Client: A tryptophan on a helix rich in acidic residues marks this site on a ribosomal-protein-alanine N-acetyltransferase from Flavobacteriales.

The target sequence is: MAFPTLKTNRLKLRQITEADLENIFRGLSHPHVIRHYGVNYNTLDDTWEQLEWYAELERTHSGIWWAIDLAETGEFCGAIGYNNLSREHKKAELGFWLLPEFWKKGIIQESLEPVLEYGFKELHLHRVEAFVETENISSQKALLKQHFQQEGILRDSEIKDGRFISVAIFSKLKSDLKI

The starting antibody Fv is: VH: QVQLVQSGAEVKKPGSSVKVSCKASGGSLEKVSVGWVRQAPGQGLEWVGSVVPYFDKANYARKFQGRVTITADKSSNIAYMELTSLRFEDTAVYYCARKQHERTYTPSRNRVLRIYVWGQGTTVTVSS VL: QSALTQPPSASGSPGQSVTISCTGTYNDIGRYNSVSWYQQHAGKVPKLMIFEVSNRPSGVPDRFSGSKSGNTASLTVSGLQAEDEADYYCSSYDSSLELQVFGGGTKLTVL

Here is the predicted structure of the unmutated complex.
């Protein structure tokens, strides 16, 4: 029953709850956040769907997402986690986003470290994968800095705002950690 | 694809209450907001309130606060609106409305189009 | 009474264009793109014509279009036809109330 809270020097990664509705909406309605992110919400009411999604991942054991708080102030920064968890194939999809005021402060790198450790050690993953729009340079750089490998590009695989977009595929394997 | 079928017409006396049902088929009520709209004879559309069934969270227009209760039974896929202390001006057609989801197939992202689908309406008449 | 202000009536001759306005505030129209328009013929369930300001659902003719400027949304019906005679309602999410709100409706008459 205990949610696996993670901690770093500056951050507390905790369970997302109903109390996060406005913070999730503020992030996933923000033009700069949603520009290269796969979901968005136009209203606070629509944002209940995101909270349902996070809760359903936990209930069905198909993923886990954390709210990222500053440890000192409790201020909400964004979210990070896993979905599409496959116990059979020992893999999951990684995702993350931050409110823009928290960009370029090393928060994603600091969050990724304990989340990847949790995924490999506690979720028993072999493969962590991520799917990132080719135009989302900052997320691609964040993954590369954590030693993900680009496996390819799904050319023109989606339509977003009337335009085709391409999606890059990244992965990190448990065996990459040995040496 | 989602269809909403509401309970039949009701005739009620002032001071009593009414509970209108809205059954969904072709889609679950659990993962969406369910709203209620009313229309008095010769009048416009008026939002009553909504519920998020997954969290059992309801939000009501100020005009109805204290007299309305909106709920959902996730196991039967039925939403309810109960209005108490009925007045003559509560005579109206009551509609349920539910957001419809559409997904695109992508490895990592879902684009969800969110529009309301309406039930057929339930006429509630308050008369002595 | 209505959170959103619409003219009570509008009219046009067949083939003309008619625009119906829907005026609100920053919190219901200006800030986000959540405006919808509904058509309602007498005795019928409202039918969605426009959502998210300017999008048409499948099956709605392209002579129906939507837009907004500041805190005012507009529904334009071009090439007016007899069957367009109906009541038209705008709706939007009000972020300060955290609720859907409706306009008072506009009765469109085809002359």
């Amino acid at each position: 029953m205990a949610f696996p809270t993670l901690k770093t020097n500056r951050l507390k990664l905790r369970q997302i709850t109903e109390a996060d509705l406005e913070n999730i909406f503020r992030g996933l309605s923000h033009p700069h956040v949603i520009r290269h992110y796969g979901v968005n919400y136009n209203t606070l009411d629509d944002t209940w769907e995101q909270l349902e999604w996070y809760a359903e991942l936990e209930r069905t054991h198909s993923g886990i997402w954390w709210a990222i708080d500053l440890a000192e102030t409790g201020e909400f920064c964004g979210a990070i986690g896993y979905n599409n968890l496959s116990r059979e194939h020992k893999k999951a999809e990684l995702g993350f986003w931050l409110l823009p005021e928290f960009w370029k402060k090393g928060i994603i790198q600091e969050s990724l470290e304990p989340v990847l450790e949790y995924g490999f050690k506690e979720l028993h993953l072999h493969r962590v994968e991520a799917f990132v729009e080719t135009e989302n340079i900052s997320s691609q750089k964040a993954l590369l800095k954590q030693h993900f490998q680009q496996e390819g590009i799904l050319r023109d695989s989606e339509i977003k705002d009337g335009r085709f977009i391409s999606v890059a595929i990244f992965s990190k394997l448990k065996s990459d950690l040995k040496i | 694809q989602v269809q909403l079928v509401q309970s039949g017409a009701e005739v009620k006396k002032p001071g009593s209450s009414v509970k209108v049902s809205c059954k969904a088929s072709g889609g679950s009520l659990e993962k969406v907001s369910v709203g209620w709209v009313r229309q008095a004879p010769g009048q416009g559309l008026e939002w009553v309130g909504s519920v998020v069934p997954y969290f059992d969270k309801a939000n009501y227009a100020r005009k109805f606060q204290g007299r309305v209760t909106i709920t959902a039974d996730k196991s039967s896929n039925i939403a309810y609106m109960e209005l108490t202390s009925l007045r003559f001006e509560d005579t109206a057609v009551y509609y349920c409305a539910r957001k419809q989801h559409e997904r695109t197939y992508t490895p990592s992202r879902n684009r969800v189009l969110r529009i309301y689908v309406w039930g057929q309406g339930t006429t509630v008449t308050v008369s002595s | 009474q209505s959170a959103l202000t619409q003219p009570p009536s509008a009219s046009g001759s067949p083939g003309q264009s008619v625009t119906i306005s829907c005026t609100g505030t920053y919190n219901d129209i200006g800030r986000y793109n959540s405006v919808s328009w509904y058509q309602q013929h007498a005795g019928k369930v409202p039918k969605l014509m426009i959502f998210e300001v300017s999008n048409r659902p499948s099956g709605v003719p392209d002579r129906f279009s939507g837009s907004k400027s500041g805190n005012t949304a507009s529904l334009t019906v071009s090439g007016l036809q007899a069957e367009d005679e109906a009541d038209y309602y705008c709706s939007s999410y009000d972020s300060s109330l955290e609720l859907q709100v409706f306009g008072g409706g506009t009765k469109l008459t085809v002359l």

Consultant: That is target Trp48, which initially lies against Val52, Phe55 and Lys57 of the heavy chain. HC and LC mark the antibody's heavy and light chains, numbered sequentially rather than by an antibody scheme. Every structure and binding effect here is computed, not measured.

Client: In the first round, does HC Ser108Glu make the antibody stick better?

Consultant: No, predicted binding is far worse. HC Ser108, in CDR-H3, rests against target Phe131, whereas the variant cannot be placed reliably. A carboxylate probably sits poorly beside that ring and the nearby target Glu93. The starting design remains the incumbent, our best so far.

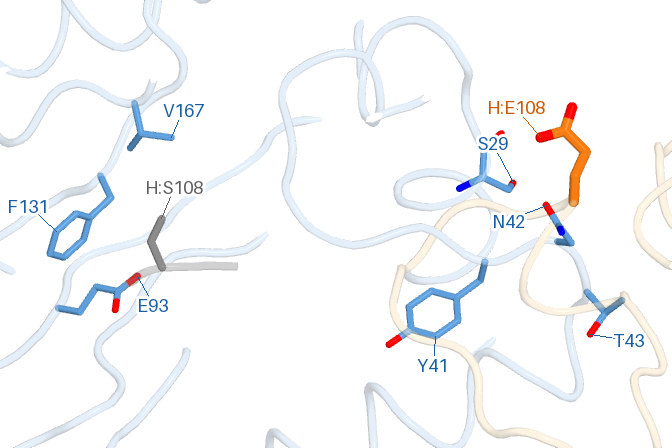
HC Ser108Glu is overlaid on the earlier pose near target Glu93 and Phe131, with the old side chain gray, the new one orange and target residues blue. In every panel, a dashed line is a polar contact in that particular model; a bond that most other predictions lack is treated as absent in the text.

Client: Is HC Asn110Met worse at binding than the incumbent?

Consultant: No, it is predicted to be better, and it becomes the incumbent. The CDR-H3 asparagine only grazes target Gly38 and Val39, while methionine packs against target Val39 and Trp53. A longer, nonpolar side chain seems to suit that hydrophobic patch. The pose also shifts, adding hydrogen bonds to target Thr43, Asp45 and Asp46.

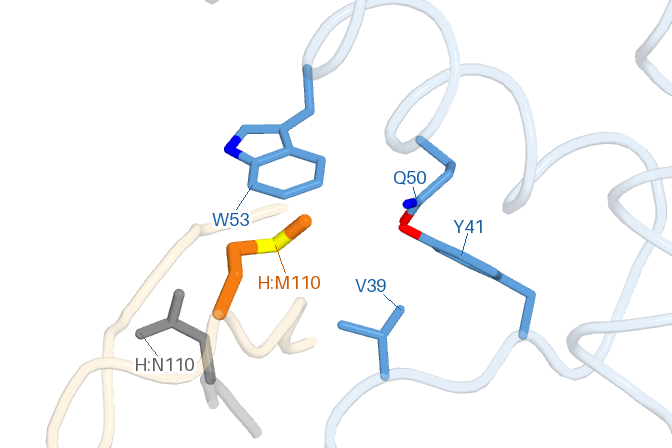
HC Asn110Met is shown with target Val39, Tyr41, Gln50 and Trp53.

Client: Would you classify HC Arg103Tyr as enhancing, neutral or detrimental?

Consultant: Strongly detrimental to modelled affinity. This CDR-H3 arginine forms salt bridges with target Glu49 and Glu56 and leans on target Trp53. Tyrosine finds no lasting contact, and the pose moves, separating HC Lys31 from target Glu18 and Trp48. Losing a positive charge beside the acidic helix is a likely cause.

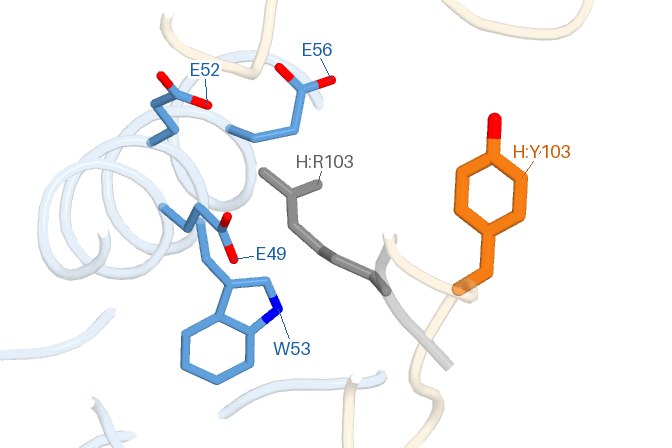
HC Arg103Tyr is shown with target Glu49, Glu52, Trp53 and Glu56.

Client: What is the net effect of HC Pro107His?

Consultant: A large predicted loss in binding. The proline has no consistent target contact, yet the variant has no dependable pose. Contacts do not explain this, though proline's rigid backbone may help shape CDR-H3.

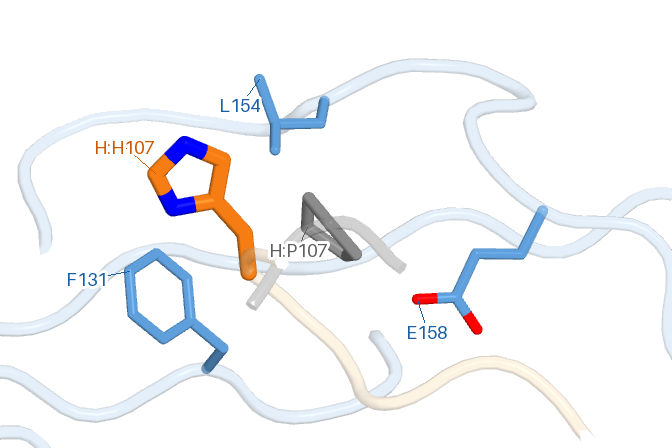
HC Pro107His appears near target Phe131, Leu154 and Glu158.

Client: Is HC Ser108Gly an improvement or a regression?

Consultant: A predicted improvement, carried forward with HC Met110. Glycine gives up serine's packing and only brushes target Glu93 and Phe131. Elsewhere, HC Arg103 gains hydrogen bonds to target Tyr41 and Gln50, and HC Tyr105 meets target Asn84, although the salt bridge to target Glu56 and hydrogen bonds to target Thr43 and Asp45 are lost. Removing the polar hydroxyl may let the loop settle more favorably.

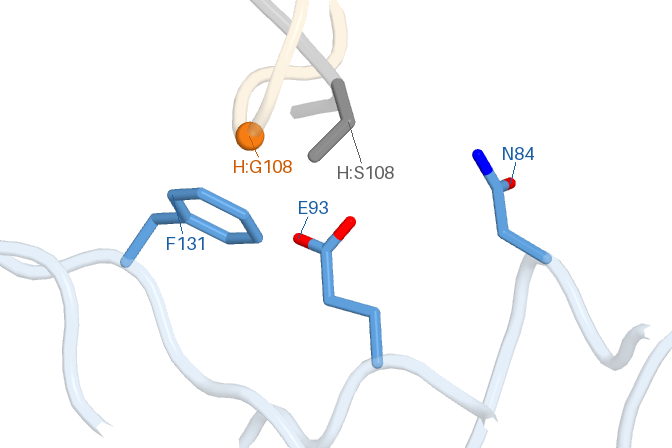
HC Ser108Gly is shown with target Asn84, Glu93 and Phe131.

Client: Does HC His101Leu tighten binding?

Consultant: Yes, computed binding improves, and the mutation joins the incumbent. This CDR-H3 histidine hydrogen-bonds to target Asp46 and lies against target Glu49. Leucine sacrifices that bond but nestles among target Tyr41, Asp46 and Glu49. HC Lys99 also regains its hydrogen bond to target Thr43, and LC Tyr93 reaches target Asn42. Even acidic residues have carbon surfaces, and fitting against them appears to matter more here than the lost bond.

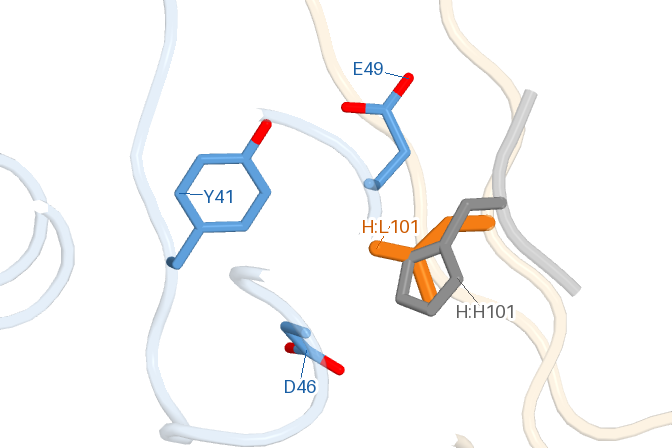
HC His101Leu sits among target Tyr41, Asp46 and Glu49.

Client: Is the HC Leu29Ile variant a worse binder?

Consultant: No, it is predicted to be equivalent, so leucine stays. Neither side chain at this CDR-H1 position steadily touches the target. HC Leu101 loses its contact with target Tyr41, at no evident cost.

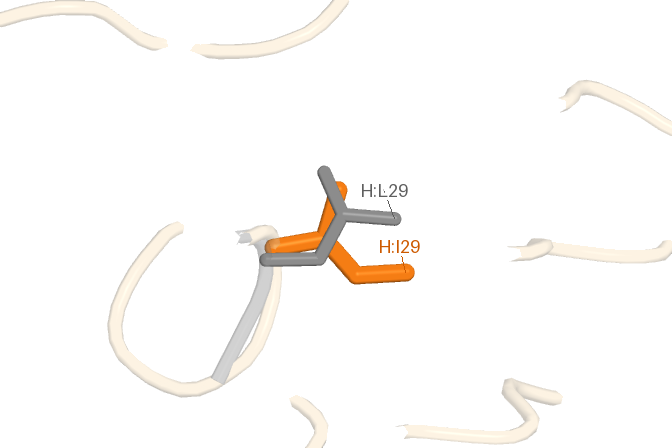
HC Leu29Ile is shown with no target residue close enough to draw.

Client: How would you classify HC Arg114Tyr?

Consultant: Highly detrimental to predicted affinity. This CDR-H3 arginine forms a salt bridge with target Asp46 and a hydrogen bond to the backbone of target Asn40. With tyrosine, no trustworthy arrangement emerges, presumably because a neutral ring cannot reproduce that pair of interactions.

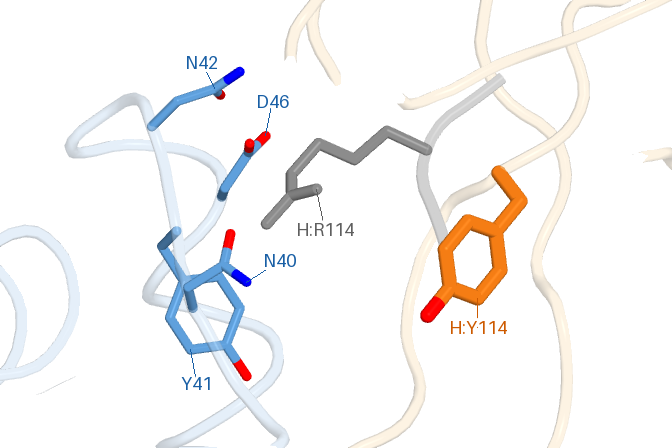
HC Arg114Tyr is overlaid on the earlier pose beside target Asn40, Tyr41, Asn42 and Asp46.

Client: What does LC Tyr93Gln do to binding overall?

Consultant: It brings a large computed loss. The CDR-L3 tyrosine lies against target Asn42 and Thr43, while the glutamine variant's placement is uncertain. A broad, rigid ring may support this target loop in a way that a flexible amide cannot.

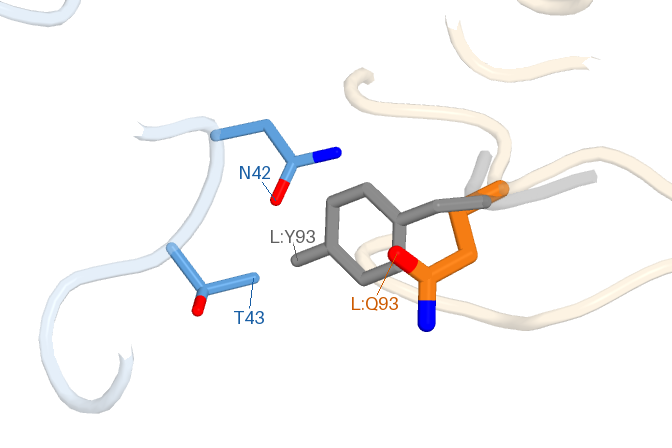
LC Tyr93Gln is overlaid on the earlier pose beside target Asn42 and Thr43.

Client: Is HC Met110His a step forward or back?

Consultant: Neither; it is predicted to perform on par, and methionine stays. Histidine keeps the packing against target Trp53 and exchanges the target Val39 contact for a hydrogen bond to target Asn83. Reaching that tryptophan, which the original asparagine does not do, may be what counts.

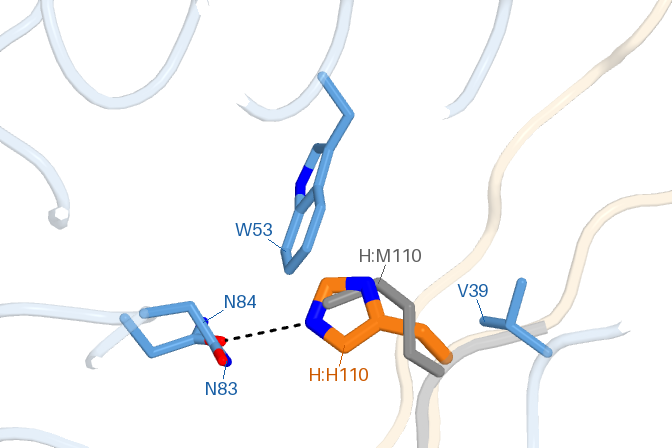
HC Met110His is shown with target Val39, Trp53, Asn83 and Asn84.

Client: Does LC Tyr26Val help the antibody stick?

Consultant: No, expected binding stays roughly where it is, and the incumbent stands. The CDR-L1 tyrosine merely skims target Pro31, and valine has no regular partner, suggesting a peripheral position. LC Tyr93 also loses contact with target Asn42.

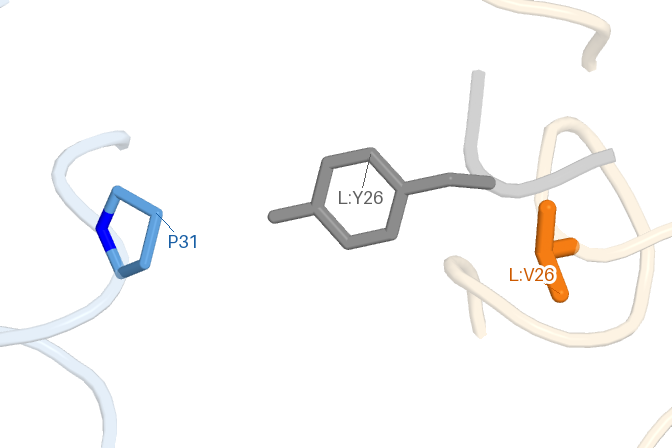
LC Tyr26Val appears near target Pro31.

Client: Is the reversion HC Gly108Ser worse than the incumbent?

Consultant: Yes, far worse in the prediction. Both residues make only glancing contact with target Glu93 and Phe131, so local contacts explain little. HC Thr106 gains a hydrogen bond to target Glu158, but HC Leu101 leaves target Tyr41 and LC Tyr93 leaves target Asn42. Each loss also occurs in a neutral round, so neither alone seems to account for the drop.

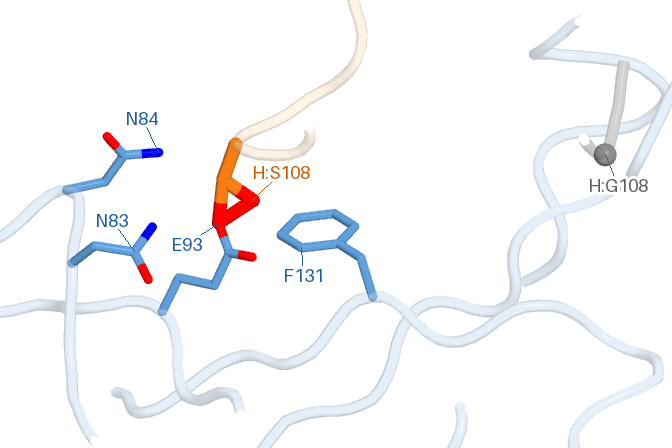
HC Gly108Ser is shown with the old binder overlaid on the new pose, near target Asn83, Asn84, Glu93 and Phe131.

Client: Is HC Val52Ile enhancing, neutral or detrimental?

Consultant: Detrimental to modelled binding. Both side chains at this CDR-H2 position pack against target Asp45, so the contacts give no clear reason. There may be little room for the extra carbon.

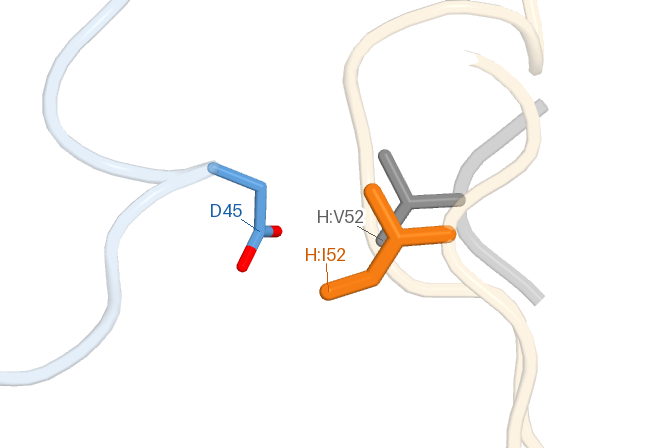
HC Val52Ile sits beside target Asp45.

Client: What is the net effect of HC Gly108Val?

Consultant: Essentially none on predicted binding, so glycine stays. Where glycine hardly reaches the surface, valine packs against target Phe131 and Leu154, and HC Arg109 gains a hydrogen bond to the backbone of target His36. Since valine is tolerated, the trouble with serine and glutamate looks more like polarity than size.

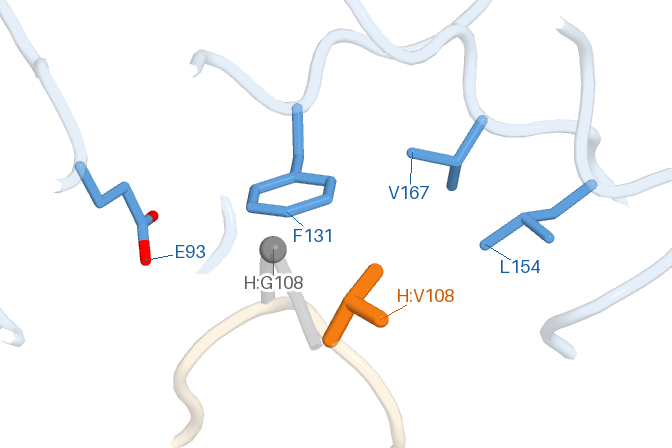
HC Gly108Val is shown with target Glu93, Phe131, Leu154 and Val167.

Client: Is HC Tyr54Gln an improvement or a regression?

Consultant: A large predicted regression. The CDR-H2 tyrosine rests on target Trp48, while glutamine makes no sustained contact. HC Lys31 also leaves target Trp48 and Glu18, and HC Phe55 leaves target Leu44. New salt bridges to target Glu52 and Asp45 do not compensate, which suggests that aromatic packing on the tryptophan anchors this side of the interface.

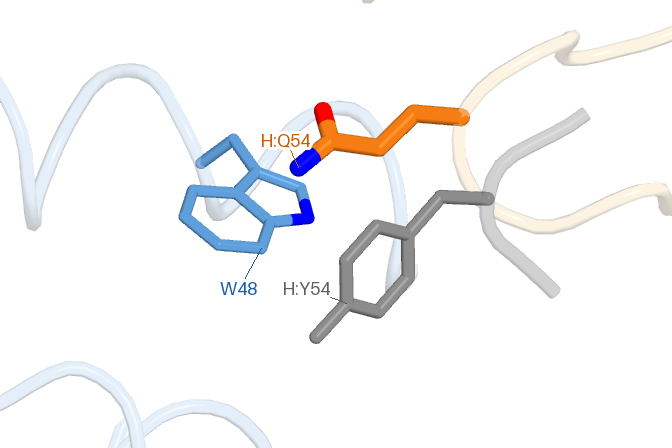
HC Tyr54Gln sits beside target Trp48.

Client: Does HC Arg103Leu make for better binding?

Consultant: No, computed binding is much worse. Leucine preserves the packing against target Glu49 and Trp53, but lacks arginine's salt bridge to that glutamate and its hydrogen bonds to target Tyr41 and Gln50. HC Val112 also loses touch with target Glu49. Together with the tyrosine result, this implies that bulk cannot replace the charged, hydrogen-bonding tip.

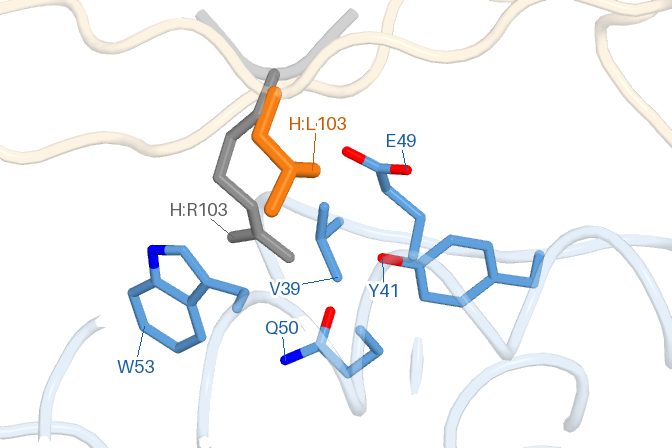
HC Arg103Leu is shown with target Tyr41, Glu49, Gln50 and Trp53.

Client: Does HC Arg111Val bind less well than the incumbent?

Consultant: Yes, it is predicted to be far worse. This CDR-H3 arginine only lightly touches target Gly38, Val39, Glu158 and Ile159, yet the valine variant has no convincing pose. Such faint contacts do not explain the loss; longer-range attraction to the acidic surface or loop shape may be involved.

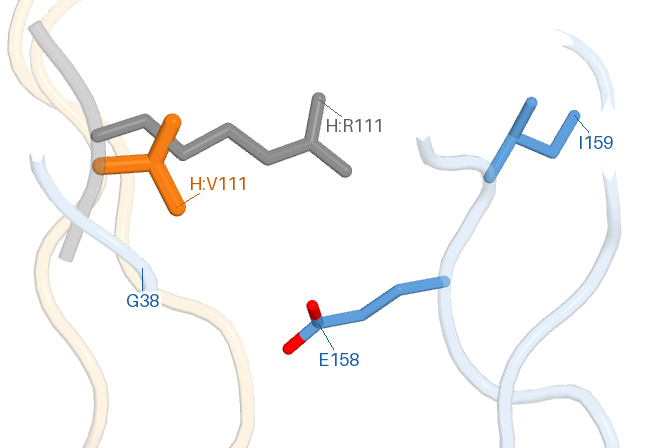
HC Arg111Val appears near target Gly38, Glu158 and Ile159.

Client: Which design comes out best overall?

Consultant: The one carrying HC His101Leu/Ser108Gly/Asn110Met, all in CDR-H3. Its predicted binding is far better than the starting design's, with moderate confidence in the modelled interface.

Its sequence is: VH: QVQLVQSGAEVKKPGSSVKVSCKASGGSLEKVSVGWVRQAPGQGLEWVGSVVPYFDKANYARKFQGRVTITADKSSNIAYMELTSLRFEDTAVYYCARKQLERTYTPGRMRVLRIYVWGQGTTVTVSS VL: QSALTQPPSASGSPGQSVTISCTGTYNDIGRYNSVSWYQQHAGKVPKLMIFEVSNRPSGVPDRFSGSKSGNTASLTVSGLQAEDEADYYCSSYDSSLELQVFGGGTKLTVL

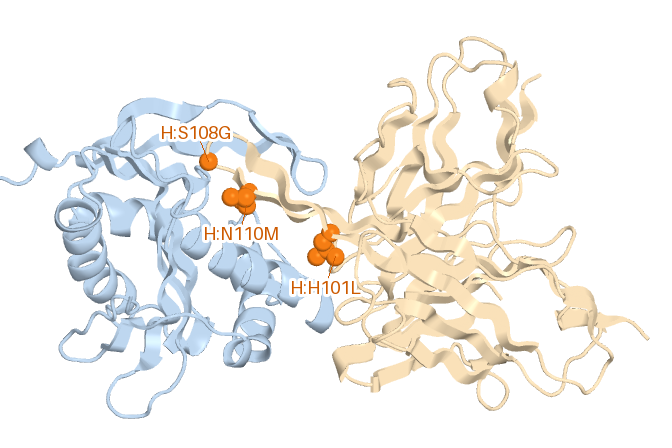
The whole final complex shows the target in pale blue, the binder in pale orange and HC His101Leu/Ser108Gly/Asn110Met as orange spheres.

Client: So what does this target want from a binder?

Consultant: The predictions favor positive, hydrogen-bonding side chains facing the acidic helix: HC Arg103 at target Glu49 and HC Arg114 at target Asp46. HC Lys31, Lys99 and Arg109 also form salt bridges, though no round tests them. Aromatic rings are preferred over glutamine at HC 54, against target Trp48, and at LC 93, against target Asn42 and Thr43.

They also favor leucine packing at HC 101, methionine or histidine reaching target Trp53 from HC 110, and glycine or valine at HC 108. They argue against serine or glutamate at HC 108, enlarging HC Val52 to isoleucine, and treating HC Pro107 or Arg111 as dispensable just because they make so little contact.